Recognition of the ribosomal silencing factor RsfS by a minibinder

A tryptophan on a strand of the ribosomal silencing factor RsfS was the landmark of the site studied here, a surface that mixed aromatic and aliphatic side chains with charged ones. The binder was a minibinder of 93 residues. All structures and all effects on binding were computed, and none was measured.

Target sequence: MTEKNEDFCAPYMPLVEALLDKHAAEVSVHNLSEISGFADVFIVAIARSELNARTLKDTACDILDETGAKYRVEGENSTRWTLIDAGDLIVNILSREGRDFYRLDSLWGDAPTKKFTDQDED

Starting binder sequence: PSREEILRELNEQKIKILKFLAEELRKKPGVTVTFEEDEDGNARLYVEELGISIDSGFSEEDEEALRKAMKLAGIPNEEANIILSLIRRLRNR

Co-folded model of the target and the binder:
Amino acid sequence: MTEKNEDFCAPYMPLVEALLDKHAAEVSVHNLSEISGFADVFIVAIARSELNARTLKDTACDILDETGAKYRVEGENSTRWTLIDAGDLIVNILSREGRDFYRLDSLWGDAPTKKFTDQDED
Amino acid sequence: PSREEILRELNEQKIKILKFLAEELRKKPGVTVTFEEDEDGNARLYVEELGISIDSGFSEEDEEALRKAMKLAGIPNEEANIILSLIRRLRNR
């Protein structure tokens, strides 16, 4: 184990990378630990299409299944917003329309946030 | 963080959600919305056409009113369920 994995995103980077590998337009990780008892982390993935949104949802659920996490999926029939509630982790999959309408990164924007895209090759 | 800081953060988040709803309702033609914040950090949304009032405490009694307001704002029921589930997390503090 390297010391590189100590930031708040480190436990979630396999999920973030998987979502990007499945062509999420953007993935952001929001540290909500200061809102005690709400959630530790809010992940927002922006889908490129309805098919992509289903793929992103399936990908996140498969990873959660592999870890043995309990979760619920809400908004399965929505074209704009699907939420996966894994307790301390909440994964949000938004269409571009849903992102523009709900502005979740703005609603939760006071929290420390890191954003990842295909162009984030620092 | 102190208990007071935690409650303040929760309250600020609730107000942001209520402000979002007020903004979307104001875009609907023929919808009259009043949004008020007091000096104590409480907020209230009134929607004239529905005869409802929702305060930022988001009590269980306000959930039906909130759902009606979200429907008027054009939020589909399955997405309203998402918002309500998040609100319930914020309220259970």
């Amino acid at each position: 184990m390297t010391e590189k994995n100590e930031d708040f995103c480190a436990p979630y980077m396999p999920l973030v990378e998987a979502l990007l590998d499945k062509h999420a337009a953007e993935v952001s990780v929001h540290n909500l630990s200061e809102i005690s008892g709400f959630a530790d982390v809010f992940i927002v993935a922006i889908a490129r299409s309805e098919l992509n949104a289903r793929t992103l949802k399936d990908t996140a659920c498969d990873i959660l299944d592999e870890t043995g996490a309990k979760y619920r999926v809400e908004g399965e029939n929505s074209t704009r917003w699907t939420l996966i509630d894994a307790g301390d982790l909440i994964v949000n999959i938004l269409s571009r329309e849903g992102r523009d309408f709900y502005r979740l990164d703005s609603l939760w924007g006071d929290a420390p946030t890191k954003k990842f895209t295909d162009q984030d090759e620092d | 963080p102190s208990r007071e800081e935690i409650l303040r953060e929760l309250n600020e988040q609730k107000i942001k959600i209520l402000k979002f709803l007020a903004e979307e309702l104001r875009k609907k033609p023929g919808v009259t919305v009043t949004f008020e914040e007091d000096e104590d950090g409480n907020a209230r949304l009134y929607v004239e056409e529905l005869g409802i009032s929702i305060d930022s405490g988001f009590s269980e009694e306000d959930e039906e009113a909130l759902r009606k307001a979200m429907k008027l704002a054009g939020i589909p029921n399955e997405e309203a369920n998402i918002i309500l589930s998040l609100i319930r997390r914020l309220r259970n503090r």

In the starting model, the binder's third helix lay across that tryptophan, Trp81, and the target's Phe38, Phe42 and Leu83. Its first helix ran past the target's Phe101, Tyr102, Leu107 and Trp108. Each step made a substitution in the incumbent, the best binder so far, and was judged against it.

Step 1. Changing Ile6 to Pro left the ranking about the same, and the starting design remained the incumbent. In the first helix, Ile6 had rested against the target's Ser36. Proline only grazed that residue and the nearby Glu34, and the binder's Leu90 lost contact with the target's Trp108. Neither of the original contacts appeared to count for much.

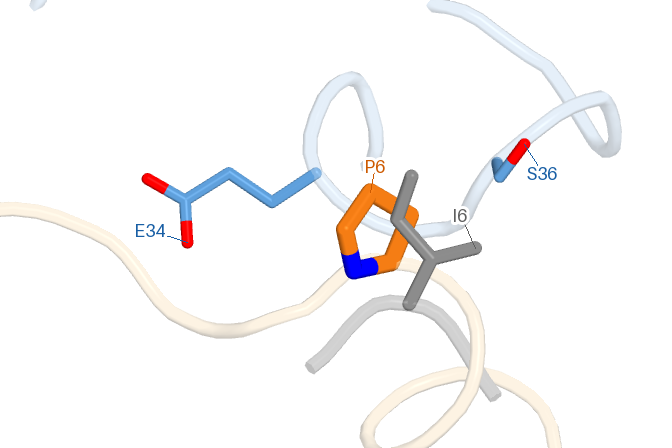
Ile6 to Pro, with the old side chain in gray, the new one in orange, and the target's Glu34 and Ser36 in blue. In every panel, a dashed line is a polar contact in that particular model; only those that persist from model to model count as bonds in the text.

Step 2. Leu86 to Phe was expected to enhance affinity, and the variant became the incumbent. From the third helix, leucine had met the target's Phe38, Phe42, Trp81 and Leu83. Phenylalanine kept these partners and also reached Ile90, suggesting that a larger, flat side chain filled this aromatic-rich patch better. Contacts shifted elsewhere too: among other changes, the binder's Lys16 gained a hydrogen bond to the backbone of the target's Leu107.

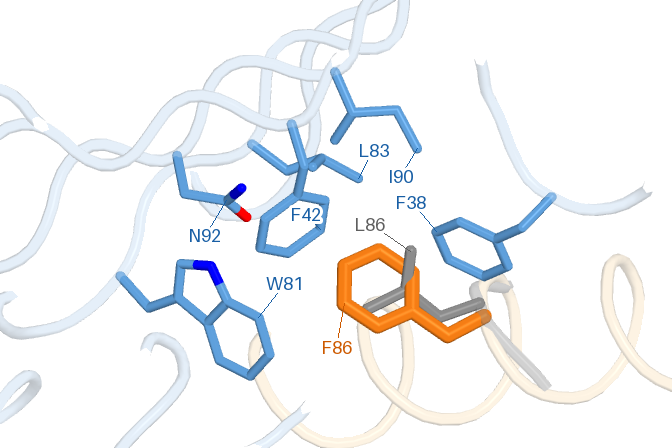
Leu86 to Phe, among the target's Phe38, Phe42, Trp81, Leu83, Ile90 and Asn92.

Step 3. Val33 to Ala made no appreciable difference to the ranking and was not kept. The position lay on the binder's first strand, where neither side chain had any lasting contact with the target.

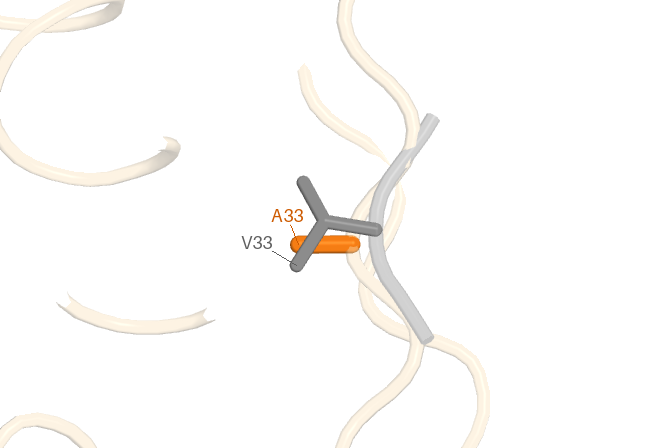
Val33 to Ala, with no target residue near enough to be drawn.

Step 4. With Pro1 changed to Gly, the design ranked about level with the incumbent, which stayed. The terminal proline had touched the target's Glu34, whereas glycine found no steady partner. This contact at the tip of the chain seemed dispensable.

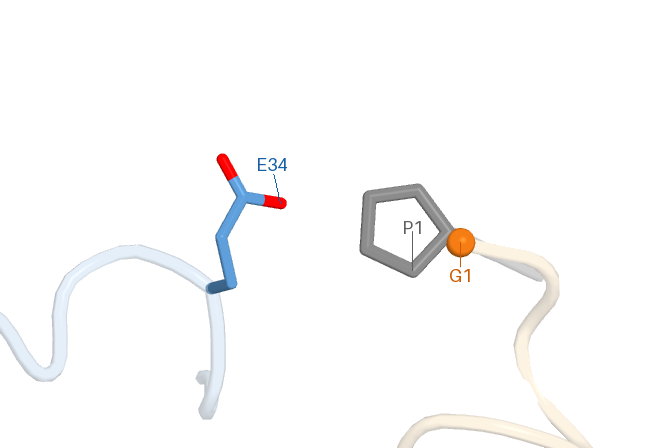
Pro1 to Gly, beside the target's Glu34.

Step 5. Arg89 to Ile was expected to reduce affinity greatly and was discarded. From the third helix, arginine had formed a salt bridge with the target's Asp85, hydrogen-bonded to the backbone of its Phe38 and Gly87, and lain against its Phe38 and Ile90. Isoleucine retained only the nonpolar contact with Phe38. A new hydrogen bond from the binder's Ser85 to the target's Glu74 evidently could not make up for the lost polar network.

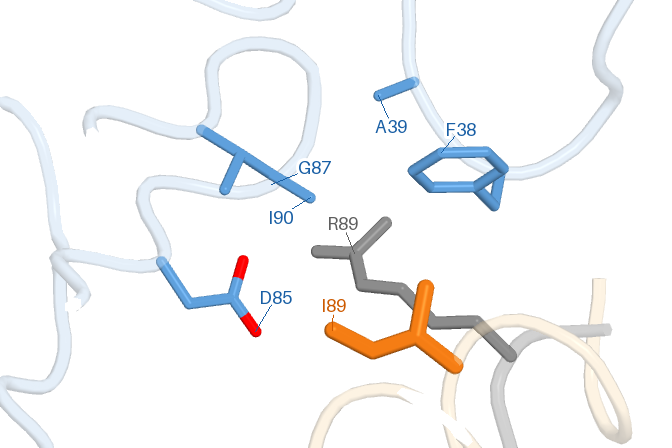
Arg89 to Ile, with the target's Phe38, Ala39, Asp85, Gly87 and Ile90.

Step 6. Ser85 to Tyr ranked lower and was not adopted. On the third helix, serine had scarcely reached the target's Arg72 and Leu83. Tyrosine pressed against both, as well as Glu74 and Asp85, and hydrogen-bonded to the last of these. However, the binder's Glu78 lost its hydrogen bonds to the target's backbone at Glu76 and Asn77. Accommodating the ring may have cost more along that loop than it gained locally.

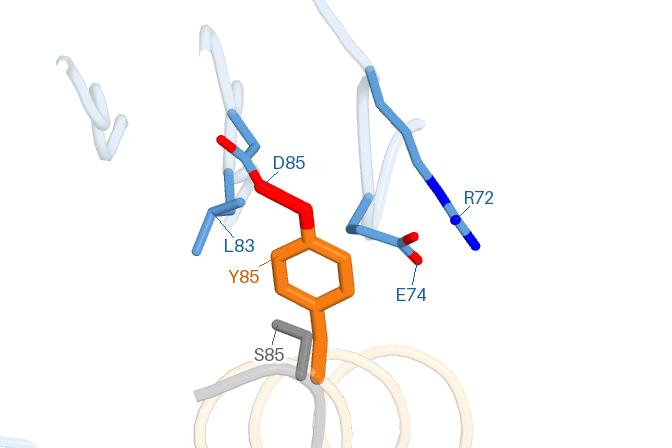
Ser85 to Tyr, facing the target's Arg72, Glu74, Leu83 and Asp85.

Step 7. Substituting Phe20 to Leu put the design far below the incumbent. The phenylalanine, on the first helix, had nestled against the target's Phe101 and Tyr102, which leucine merely brushed. Hydrophobic character alone seemed insufficient here, probably because engaging these aromatic residues took the reach and broad face of a ring.

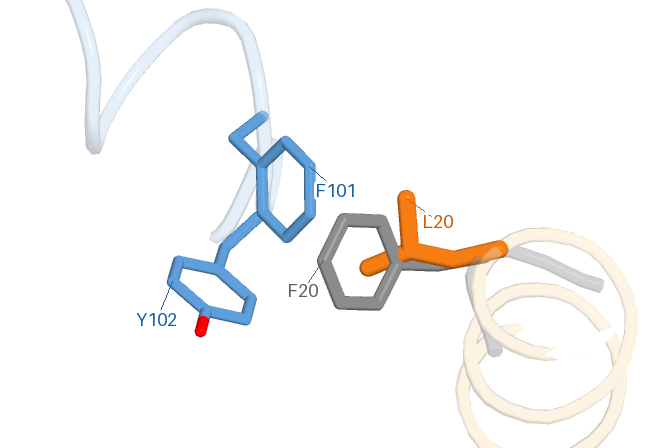
Phe20 to Leu near the target's Phe101 and Tyr102, with the old binder laid onto the new pose.

Step 8. Arg89 to Val ranked far lower, and arginine stayed. Like isoleucine, valine touched the target's Phe38 but gave up the salt bridge, the backbone hydrogen bonds and the contact with the target's Ile90. The agreement between the two substitutions suggested that a short, branched hydrocarbon was poorly matched to this position.

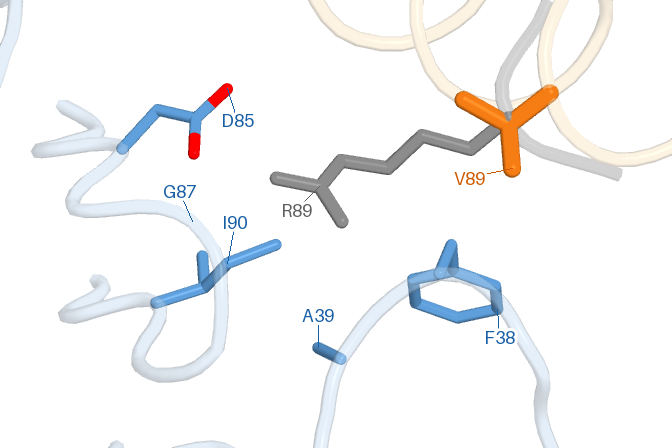
Arg89 to Val, with the target's Phe38, Ala39, Asp85, Gly87 and Ile90.

Step 9. For Glu79 to Ile, a large reduction in affinity was expected, and the incumbent stood. This third-helix glutamate had paired with the target's Arg80 in a salt bridge and hydrogen-bonded to its Ser78 and Tyr102. Isoleucine still leaned on the target's Trp81 and Tyr102 but could make none of those polar interactions, the likeliest cause of the decline. The binder's Ile75 and Ile83 also lost their respective contacts with the target's Phe101 and Trp81.

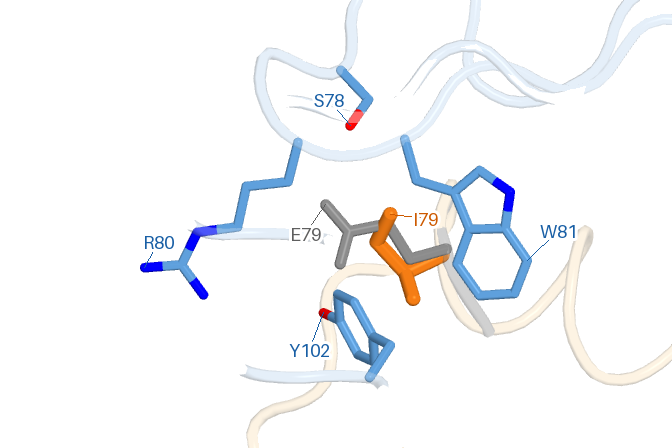
Glu79 to Ile, amid the target's Ser78, Arg80, Trp81 and Tyr102.

Step 10. Arg89 to Lys ranked lower and was set aside. Lysine preserved the salt bridge to the target's Asp85 and the packing against its Phe38, but neither the backbone hydrogen bonds nor the contact with its Ile90. The penalty was milder than with isoleucine or valine. Positive charge thus appeared to supply part of arginine's value, with the rest plausibly coming from a guanidinium group able to bond to several acceptors at once.

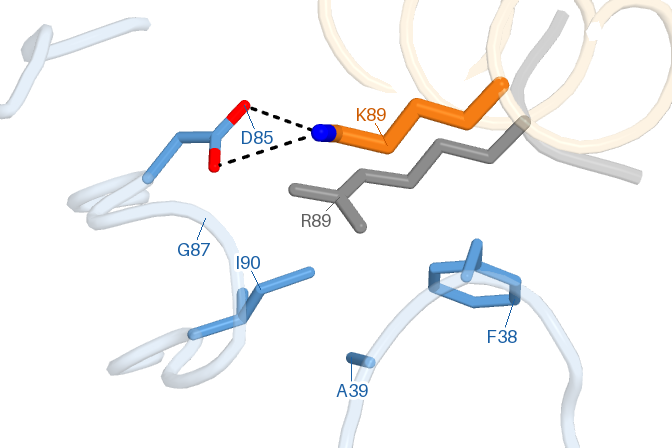
Arg89 to Lys, with the target's Phe38, Ala39, Asp85, Gly87 and Ile90.

Step 11. Ala73 to Phe was expected to reduce affinity sharply and was not carried forward. Alanine, in the second helix, had made no steady contact with the target. The new ring reached the target's Phe101, while the binder's Lys16 ceased to lie against the target's Leu107. These small changes did not explain so large an effect, although crowding within the binder was one possibility.

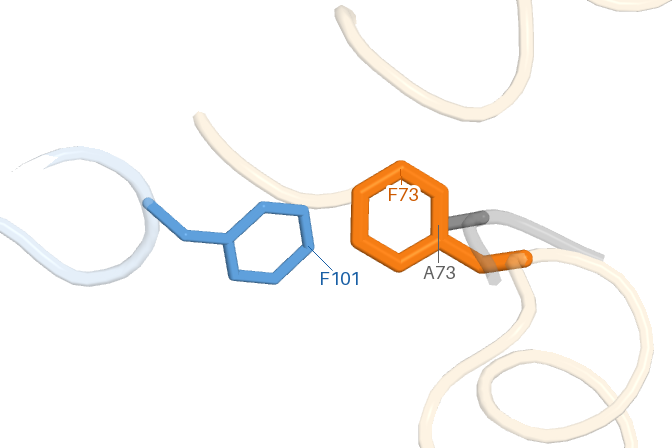
Ala73 to Phe, next to the target's Phe101.

Step 12. After the substitution of Gln13 to Tyr, predicted affinity was essentially unchanged, so glutamine was retained. From the first helix it had touched the target's Trp108, and tyrosine extended this contact to Ile35 and Leu107. There was apparently room for a ring, but covering more surface brought no clear benefit.

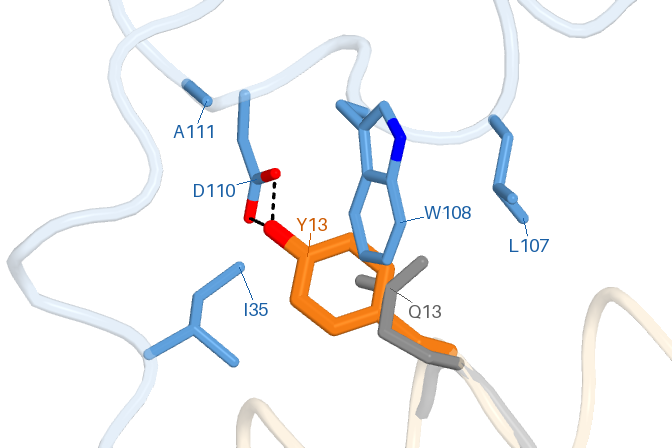
Gln13 to Tyr, with the target's Ile35, Leu107, Trp108, Asp110 and Ala111.

Step 13. Phe20 to Met ranked below the incumbent and was dropped. Methionine held on to the target's Tyr102 but lost Phe101. It cost less than leucine, which had hardly reached either residue, perhaps because a longer, flexible chain could cover some of the space occupied by the ring.

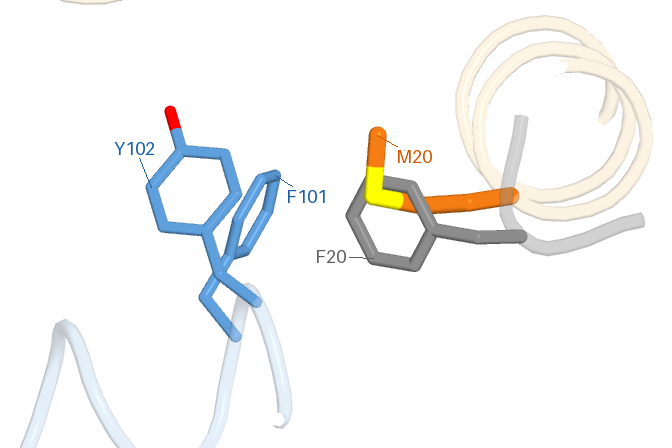
Phe20 to Met, beside the target's Phe101 and Tyr102.

Step 14. Shortening Ile82 to Val was expected to reduce affinity, and isoleucine remained. Both side chains met the target's Glu74, Trp81 and Leu83 from the third helix, but neighboring contacts rearranged. As in step 6, the binder's Glu78 lost its hydrogen bonds to the target's backbone at Glu76 and Asn77. The extra carbon of isoleucine may have helped to seat the helix so that these bonds could form.

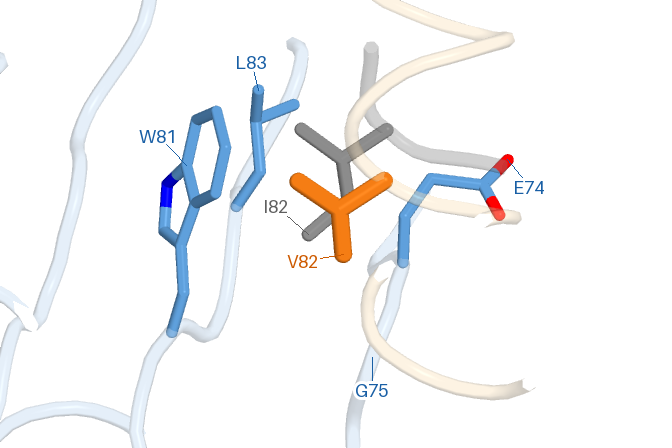
Ile82 to Val, against the target's Glu74, Gly75, Trp81 and Leu83.

Step 15. Glu24 to Val ranked higher, giving a new incumbent that also carried Phe86. On the first helix, glutamate had abutted the target's Phe101, whereas valine engaged both Phe101 and Tyr102. A compact nonpolar group probably suited these rings better than a carboxylate, which is costly to remove from water. Along the same helix, Gln13 gained a hydrogen bond to the target's backbone at Ser36, and the binder's Lys16 shifted from the target's Leu107 to Trp108.

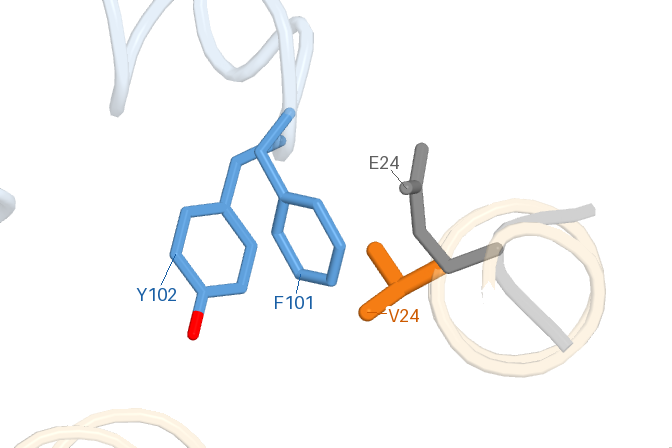
Glu24 to Val near the target's Phe101 and Tyr102, with the old binder superimposed on the new pose.

Step 16. Lys16 to Arg left the ranking much as it was and was not kept. Either residue, projecting from the first helix, formed a salt bridge with the target's Asp110 and lay against its Trp108. Arginine added packing and a backbone hydrogen bond at the target's Leu107, but the binder's Gln13 lost its bond to the target's Ser36 and its contact with Trp108. The gains and losses may have cancelled.

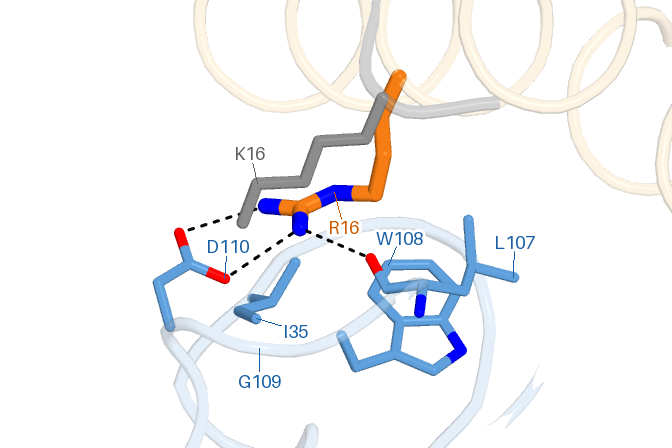
Lys16 to Arg, with the target's Ile35, Leu107, Trp108, Gly109 and Asp110.

Step 17. No real change in affinity was expected from Ile17 to Leu, and the incumbent held. Isoleucine, in the first helix, had contacted the target's Leu107 and Trp108, of which leucine kept only Leu107. Elsewhere, the binder's Ile75 came against the target's Phe101, and the hydrogen bond to the target's Ser36 was lost. The position seemed tolerant of either isomer.

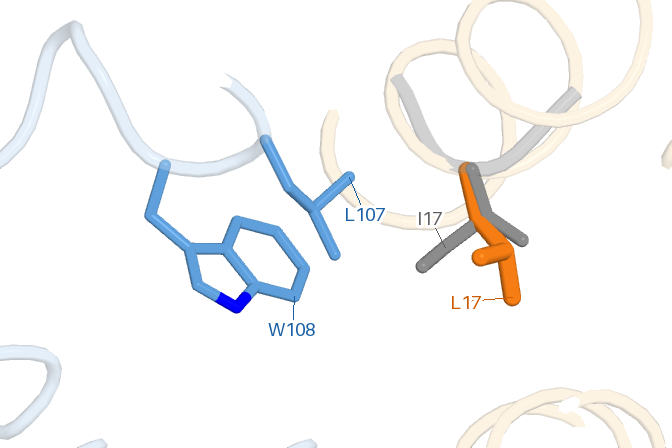
Ile17 to Leu, alongside the target's Leu107 and Trp108.

Step 18. Ile83 to Leu ranked on a par with the incumbent and did not replace it. Both side chains rested on the target's Trp81 from the third helix, suggesting that the branching pattern mattered little as long as that nonpolar contact survived.

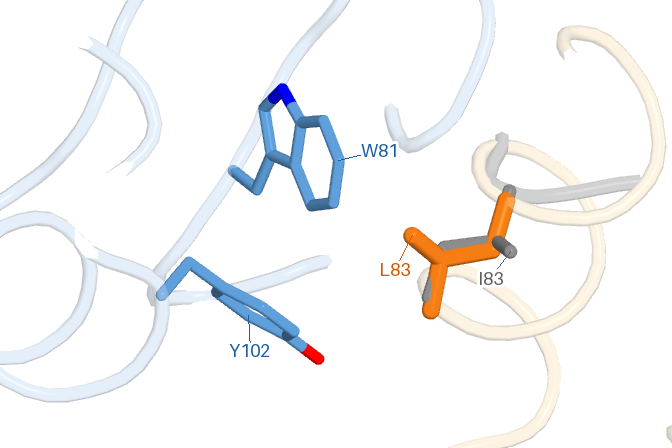
Ile83 to Leu, near the target's Trp81 and Tyr102.

The best design overall was the one reached in step 15, which combined Leu86 to Phe with Glu24 to Val. It ranked far higher than the starting binder, and its interface was predicted with confidence.

Final binder sequence: PSREEILRELNEQKIKILKFLAEVLRKKPGVTVTFEEDEDGNARLYVEELGISIDSGFSEEDEEALRKAMKLAGIPNEEANIILSFIRRLRNR

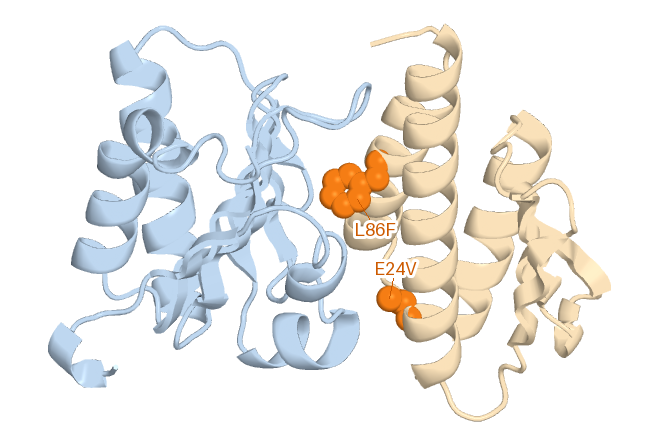
The whole final complex, with the target in pale blue, the binder in pale orange, and the substituted Val24 and Phe86 as orange spheres.

The predictions favored a binder that covered two aromatic regions of RsfS with well-fitted nonpolar side chains. On the third helix, this meant phenylalanine at position 86 against the target's Phe38, Phe42, Trp81 and Leu83, supported by isoleucine rather than valine at 82 and by isoleucine or leucine at 83. On the first helix, it meant phenylalanine at 20 and valine rather than glutamate at 24, in the region of the target's Phe101 and Tyr102. Binder positions 13, 16 and 17 accepted the alternatives tried.

The predictions also favored specific charged anchors: arginine at binder position 89 for the target's Asp85 and nearby backbone, and glutamate at 79 for the target's Arg80, Ser78 and Tyr102. The changes to avoid were replacing either anchor with a branched hydrocarbon, relying on charge alone at 89, giving up the ring at 20, and introducing bulky aromatic residues at 73 or 85, where added contact came with lower predicted affinity.